# Tuning a nanobody against a carrier domain-containing protein

The target is a carrier domain-containing protein from Candidatus Gottesmanbacteria.

Target sequence: MNNLGSIKNIISEQFGVSDNIIEPDAKLASDLNLTQLEIIDILTILSRKLKFALPDNIDIESIKSVSDIQNLIEENSEDL

Starting nanobody: EVQLVESGGGLVQAGGSLRLSCVASGITSNLLVHAWYRQPPGNERDWVATIFSKTTLYADSVKGRFTVSRDNAKNTLYLQMNSLEPEDTATYYCWDGLQEIWGQGTLVTVSS

Structure prediction before any mutation:
């Protein structure tokens, strides 16, 4: 699953962040200037587009970097 | 199909309280992401509050006065509104971010 491309598209399209700074180690708040509300929106859009389930017990404070989003998607993607 | 139905709106005096409800029906899984928006007369729809799992977020204008909560057993979201001001007058909408659906809205009028 190539989820970095999808993550970059959503963040750049929906929130106007330059594509070139959206890298796995980028911090969502300090590097990308995203608020907690914006991060929630990103996760919600990704869940719909990539068809993975957001965990019921997700702690938004633990989602700090682009790589944290990648790990969330990988850990919660359906397998057949 | 998923539907959201808001209720609890009405006429209230400044300083008063109201609790809005949003009942979700037709859902086959838990709703994780919900928000309340409001549209004042003749204005754009503004974000009010979001509940995401156990995390709640509020617009600055309502922080400390409004509380969002969820009862999963009833598939119902609540917005407790305290210390209401005339500027809170609006149609309040429930939003489900995962289903991308809106409720029909419930009117809250706060008189001075």
């Amino acid at each position: 699953m190539n989820n970095l491309g999808s993550i970059k598209n959503i963040i750049s399209e929906q929130f106007g962040v330059s594509d070139n700074i959206i890298e796995p180690d980028a911090k969502l708040a300090s590097d990308l200037n995203l608020t907690q509300l914006e991060i929630i929106d990103i996760l919600t859009i990704l869940s719909r587009k990539l068809k993975f389930a957001l965990p019921d017990n997700i702690d938004i404070e633990s989602i700090k970097s682009v790589s944290d989003i990648q790990n969330l998607i990988e850990e919660n993607s359906e397998d057949l | 199909e998923v539907q959201l139905v808001e209720s609890g709106g009405g006429l209230v005096q400044a300083g008063g309280s109201l609790r809005l409800s949003c009942v979700a029906s037709g859902i086959t899984s838990n709703l994780l992401v919900h928000a309340w928006y409001r549209q004042p007369p003749g204005n754009e729809r503004d974000w009010v509050a979001t509940i995401f799992s156990k995390t709640t977020l509020y617009a600055d204008s309502v922080k400390g006065r409004f509380t969002v909560s969820r009862d999963n057993a009833k598939n119902t979201l609540y917005l407790q509104m305290n210390s209401l001001e005339p500027e809170d007058t609006a149609t309040y909408y429930c939003w489900d971010g995962l289903q991308e659906i809106w409720g029909q809205g419930t009117l809250v009028t706060v008189s001075s």

All structures and binding effects here come from computation, not from measurement.

## The CDR2 and CDR3 contacts

The first step pairs L57Y in the binder's CDR2 loop with E100Q in CDR3, and gives a much poorer predicted binder. L57 originally rests against target Q36 and L37, while E100 forms a salt bridge with target R48. The variant cannot be placed reliably on the target. Tyrosine's bulk or the lost charge could be responsible, and the starting design remains the incumbent.

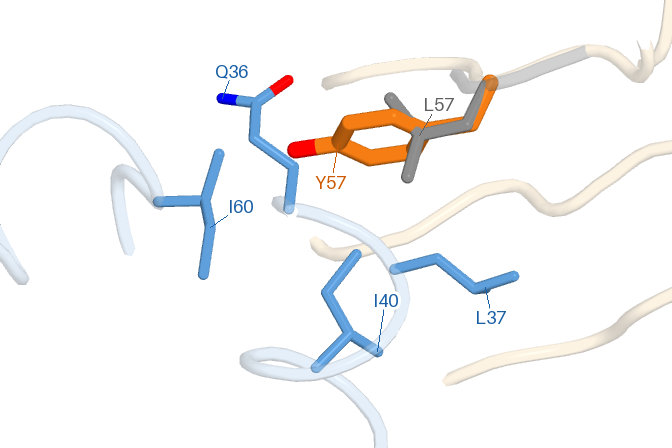
L57Y laid onto the earlier pose, with the old side chain gray, the new one orange, and target Q36, L37, I40 and I60 blue. Only one of the repeated predictions is pictured each time, with dashes for its possible hydrogen bonds; the text follows the consensus of the predictions, so the two can differ.

Combining F52I in CDR2 with G97H in CDR3 is predicted to be strongly deleterious. In the incumbent, F52 lies against target I40, I58 and I60, and the G97 backbone hydrogen-bonds to target R48. The variant has no dependable binding mode, so neither mutation can be singled out.

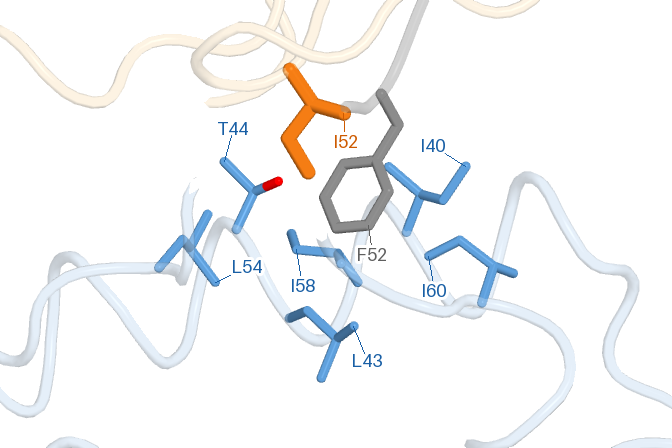
F52I among target I40, L43, I58 and I60.

Next, L32V in CDR1 and L57I are together predicted to be neutral. V32 still touches target L54 and D56, and I57 still meets target Q36 and L37, as seems reasonable for such similar hydrophobic side chains. New CDR2 contacts with target L43 and N57 bring no net gain, and the pair is dropped.

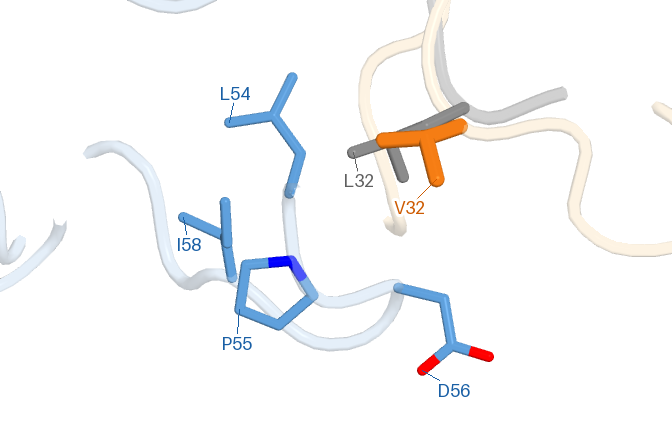
L32V beside target L54, P55 and D56.

S53G and T55S in CDR2, with Q99N in CDR3, make a better predicted binder. Glycine gives up serine's hydrogen bonds to the backbone of target D56 and I58. However, where T55 only leaned on target I60, S55 also hydrogen-bonds to its backbone and to target D59. Binder K54 gains a backbone-to-backbone bond with target I58, and F52 reaches target L43, suggesting that smaller residues let the loop settle closer. Position 99 has no lasting contact either way. All three mutations enter the incumbent.

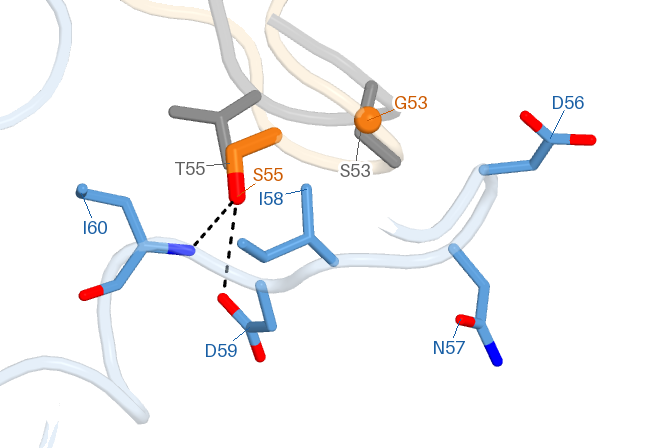
T55S and S53G along target residues D56 to I60.

With F52V and E100G, the design becomes a far poorer predicted binder. Valine keeps target I40 and I60 but loses L43 and I58, while glycine forfeits the salt bridge to target R48. Either loss could be costly.

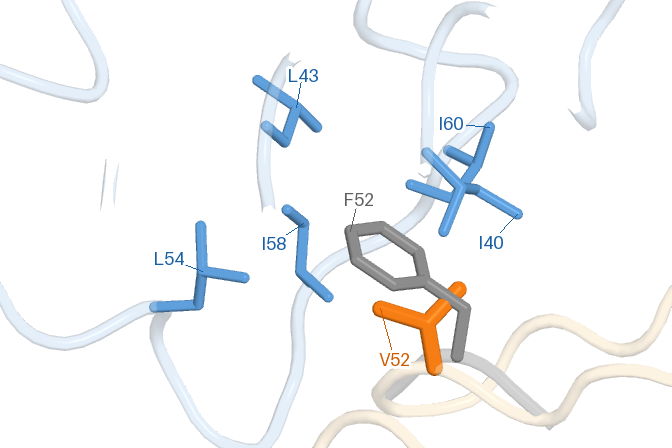
F52V facing target I40, L43, I58 and I60.

## Around the target's loop

N30E, in CDR1, is predicted to be neutral and is not kept. N30 hydrogen-bonds to target D56, whereas glutamate finds no stable partner, so that bond appears dispensable.

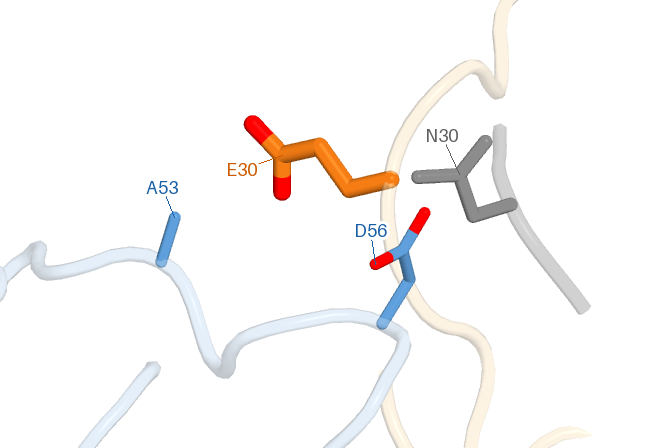
N30E near target A53 and D56.

The reversions G53S and S55T yield a poorer predicted binder. S53 regains a bond to the backbone of target D56, but the hydrogen bonds from binder positions 54 and 55 disappear, as does F52's contact with target L43. Because N99 stays in place, this step shows that the CDR2 pair matters in the model, though it does not separate the two.

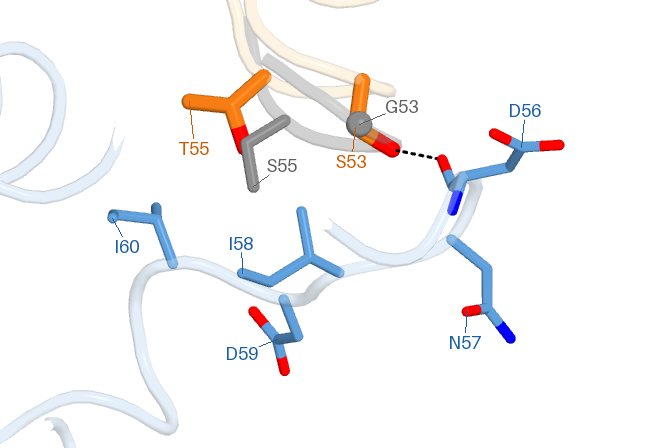
S55T and G53S alongside target D56 to I60.

The CDR1 pair S29E and N30P is predicted to be neutral, leaving the incumbent in place. Neither residue at position 29 engages the target consistently, and proline replaces the hydrogen bond to target D56 with a glancing touch.

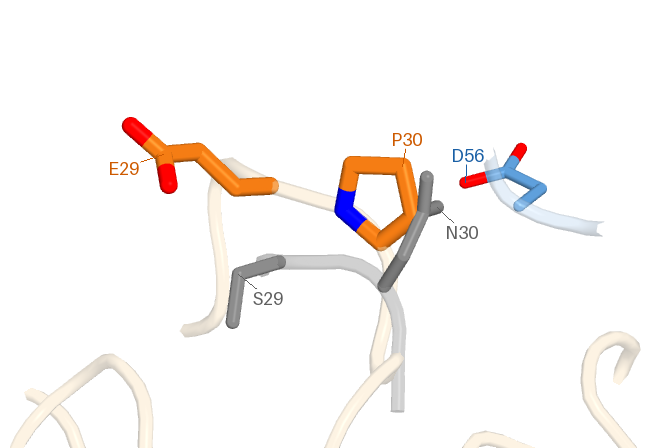
N30P and S29E with target D56.

On its own, N30P is also predicted to be neutral and is set aside. Proline again only grazes target D56, further evidence that asparagine's hydrogen bond adds little.

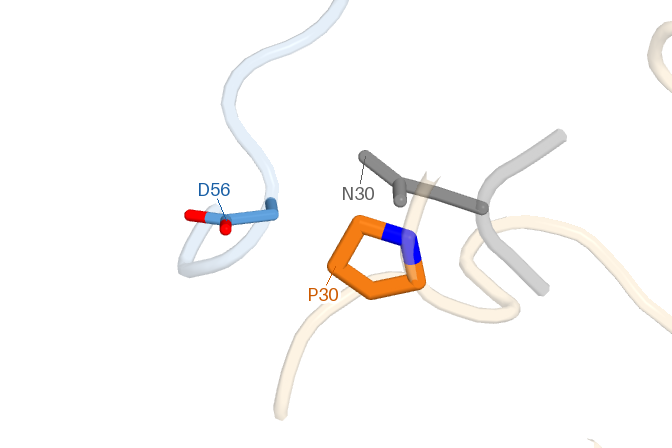
N30P next to target D56.

Changing all three loops through N30D, L57M and L98K produces a much poorer predicted binder. D30 trades the bond to target D56 for contact with target A53. M57 touches target L37 and I40, where the incumbent's leucine meets Q36 and I40. L98 only skimmed the target, while K98 hydrogen-bonds to target S47. Placing an acid near target D56 or a charge near hydrophobic target L54 might hurt, but these effects are not separated.

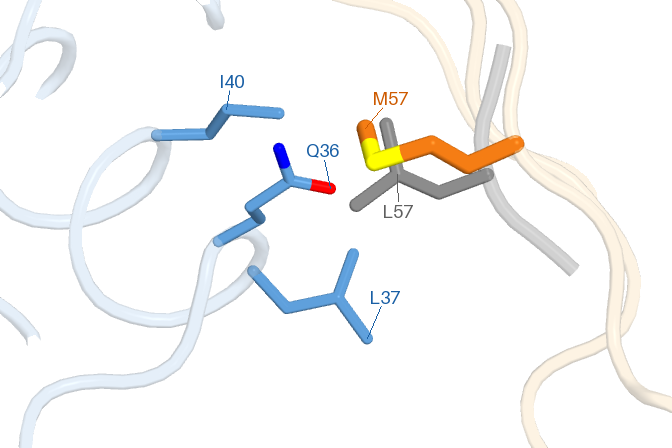
L57M against target Q36, L37 and I40.

T28D and H34V, both in CDR1, are predicted to be beneficial and join the incumbent. Neither position holds a persistent target contact before or after, so the contacts do not explain the gain.

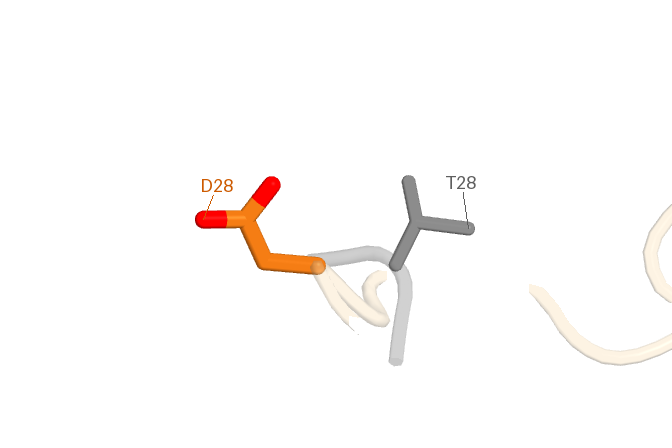
T28D, with no target residue close enough to draw.

In CDR2, K54D is predicted to be strongly deleterious. K54 bonds through its backbone to target I58 and lies against target D59, but with aspartate there is no trustworthy model of the complex. Repulsion from this acidic target loop is a plausible cause.

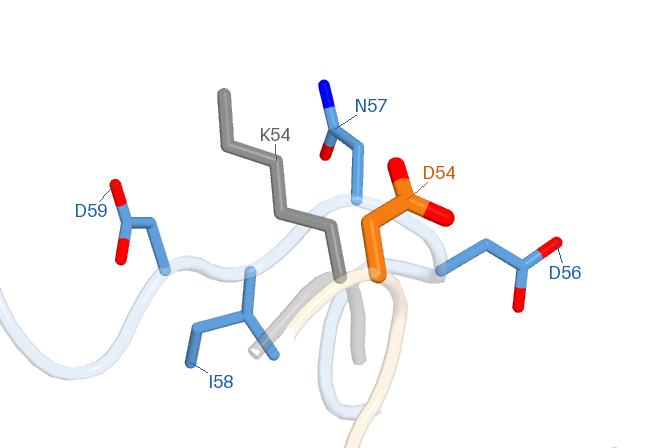
K54D laid onto the earlier pose, beside target D56 to D59.

Next door, S55H makes a poorer predicted binder. Histidine bonds to the backbone of target I58 and I60 but lacks serine's bond to target D59. Binder K54 loses its backbone bond too, and CDR1 loses its bond to target D56 and its contact with target P55. The larger ring may nudge the binder out of position.

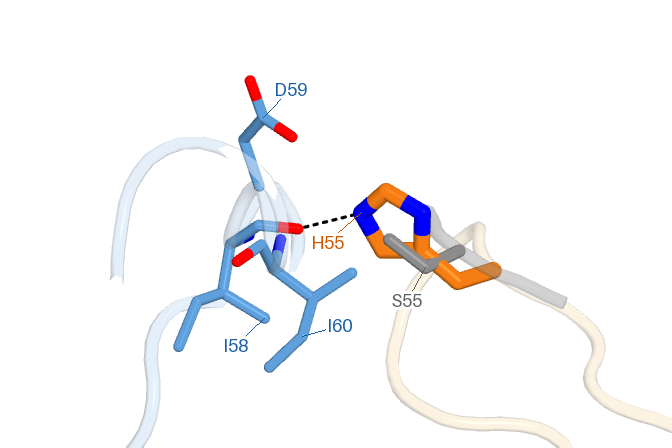
S55H by target I58, D59 and I60.

Together, F52Y and K54S give a far poorer predicted binder. Tyrosine adds a hydrogen bond to the backbone of target P55 but loses target L43. S54 lacks lysine's backbone bond to target I58 and its contact with target D59, and binder S55 no longer bonds to D59. A hydroxyl may fit badly in this greasy patch, or the loop may depend on lysine.

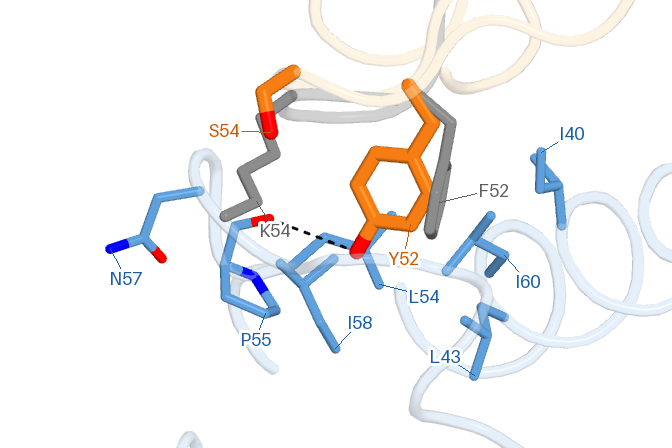
F52Y and K54S near target I40, L43, P55 and I58.

## The target's helix and the adjoining loop

L32V with G97Y is predicted to be beneficial, and both are carried forward. Y97 keeps the backbone bond to target R48 and lays its ring on target I40 and T44, where glycine had no side chain to offer. V32 retains target L54 and D56 but lets go of P55. Binder V33 and L98 pick up target T44 and L54, respectively. Better coverage of the helix is a likely explanation, although G97Y is not tested alone.

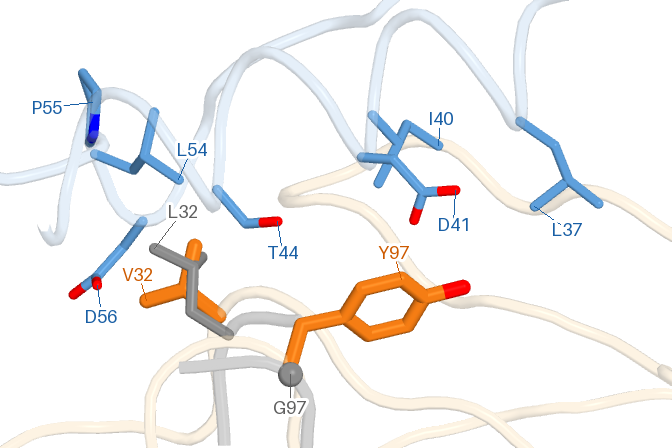
G97Y and L32V with target I40, T44, L54 and D56.

S55K is predicted to be deleterious. Lysine forms a salt bridge with target E61 but gives up the hydrogen bonds to target D59 and I60, and binder K54 slips off D59. The new charge pair apparently cannot replace serine's close fit.

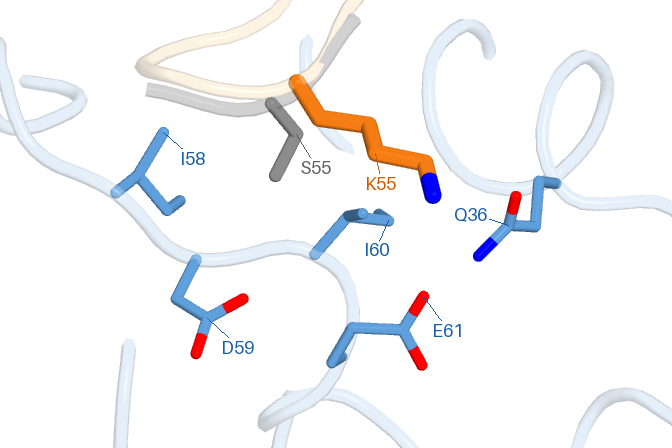
S55K near target D59, I60 and E61.

V33A in CDR1 gives a better predicted binder, which becomes the incumbent. Valine pressed against target T44, whereas alanine hardly reaches it, and binder F52 now also contacts target L54. Trimming this side chain may relieve crowding and let the phenyl ring sit deeper.

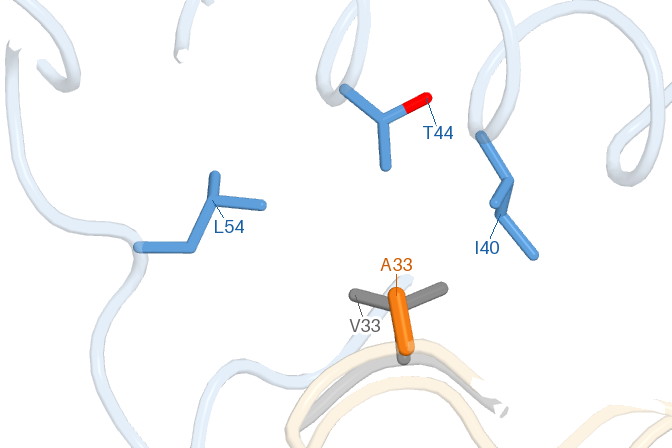
V33A opposite target I40, T44 and L54.

The combination of G53D, L57R and Y97W is predicted to be strongly deleterious. The binder adopts a different pose. D53 sits near the like-charged target D41, away from the loop that glycine brushed. R57 leaves target Q36 and I40 and forms a salt bridge with target E38, while W97 leaves target I40 and T44 for a patch including N9, I10 and I45. With so much rearranged, no single mutation can be blamed.

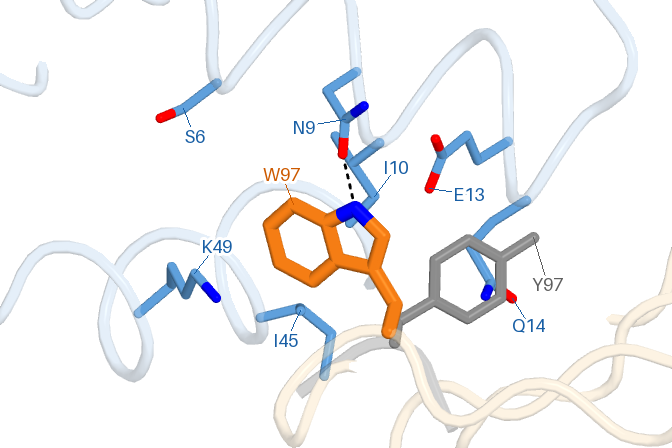
Y97W with the old binder laid onto the new pose, near target N9, I10, E13 and I45.

## The whole interface

The best design carries T28D, L32V, V33A, H34V, S53G, T55S, G97Y and Q99N, and is a far better predicted binder than the starting nanobody.

Final sequence: EVQLVESGGGLVQAGGSLRLSCVASGIDSNLVAVAWYRQPPGNERDWVATIFGKSTLYADSVKGRFTVSRDNAKNTLYLQMNSLEPEDTATYYCWDYLNEIWGQGTLVTVSS

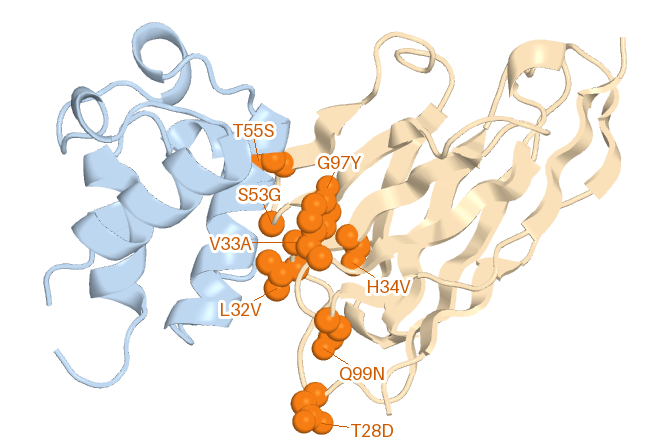
The final complex, with the target pale blue, the binder pale orange and the mutated side chains as orange spheres.

The predictions favor a hydrophobic center built on binder F52, whose ring meets target I40, L43, L54, I58 and I60. Along the target helix, binder W47 covers L37, aliphatic L57 meets Q36 and I40, and aromatic Y97 lies on I40 and T44. Binder L98 spans target T44 and L54, acidic E100 pairs with target R48, and alanine is preferred to valine at binder position 33.

Against the target's acidic loop, the favored binder residues are G53, K54 and S55: two small residues around a lysine, allowing hydrogen bonds to target I58, D59 and I60. Binder position 30 is more forgiving, accepting glutamate or proline.

The predictions argue against aspartate at binder position 54 and bulky residues at 55. Every variant replacing F52 or E100 is also a much poorer predicted binder, though each carries another mutation. Here, a new hydrogen bond or salt bridge is not enough to improve predicted binding when the surrounding fit suffers.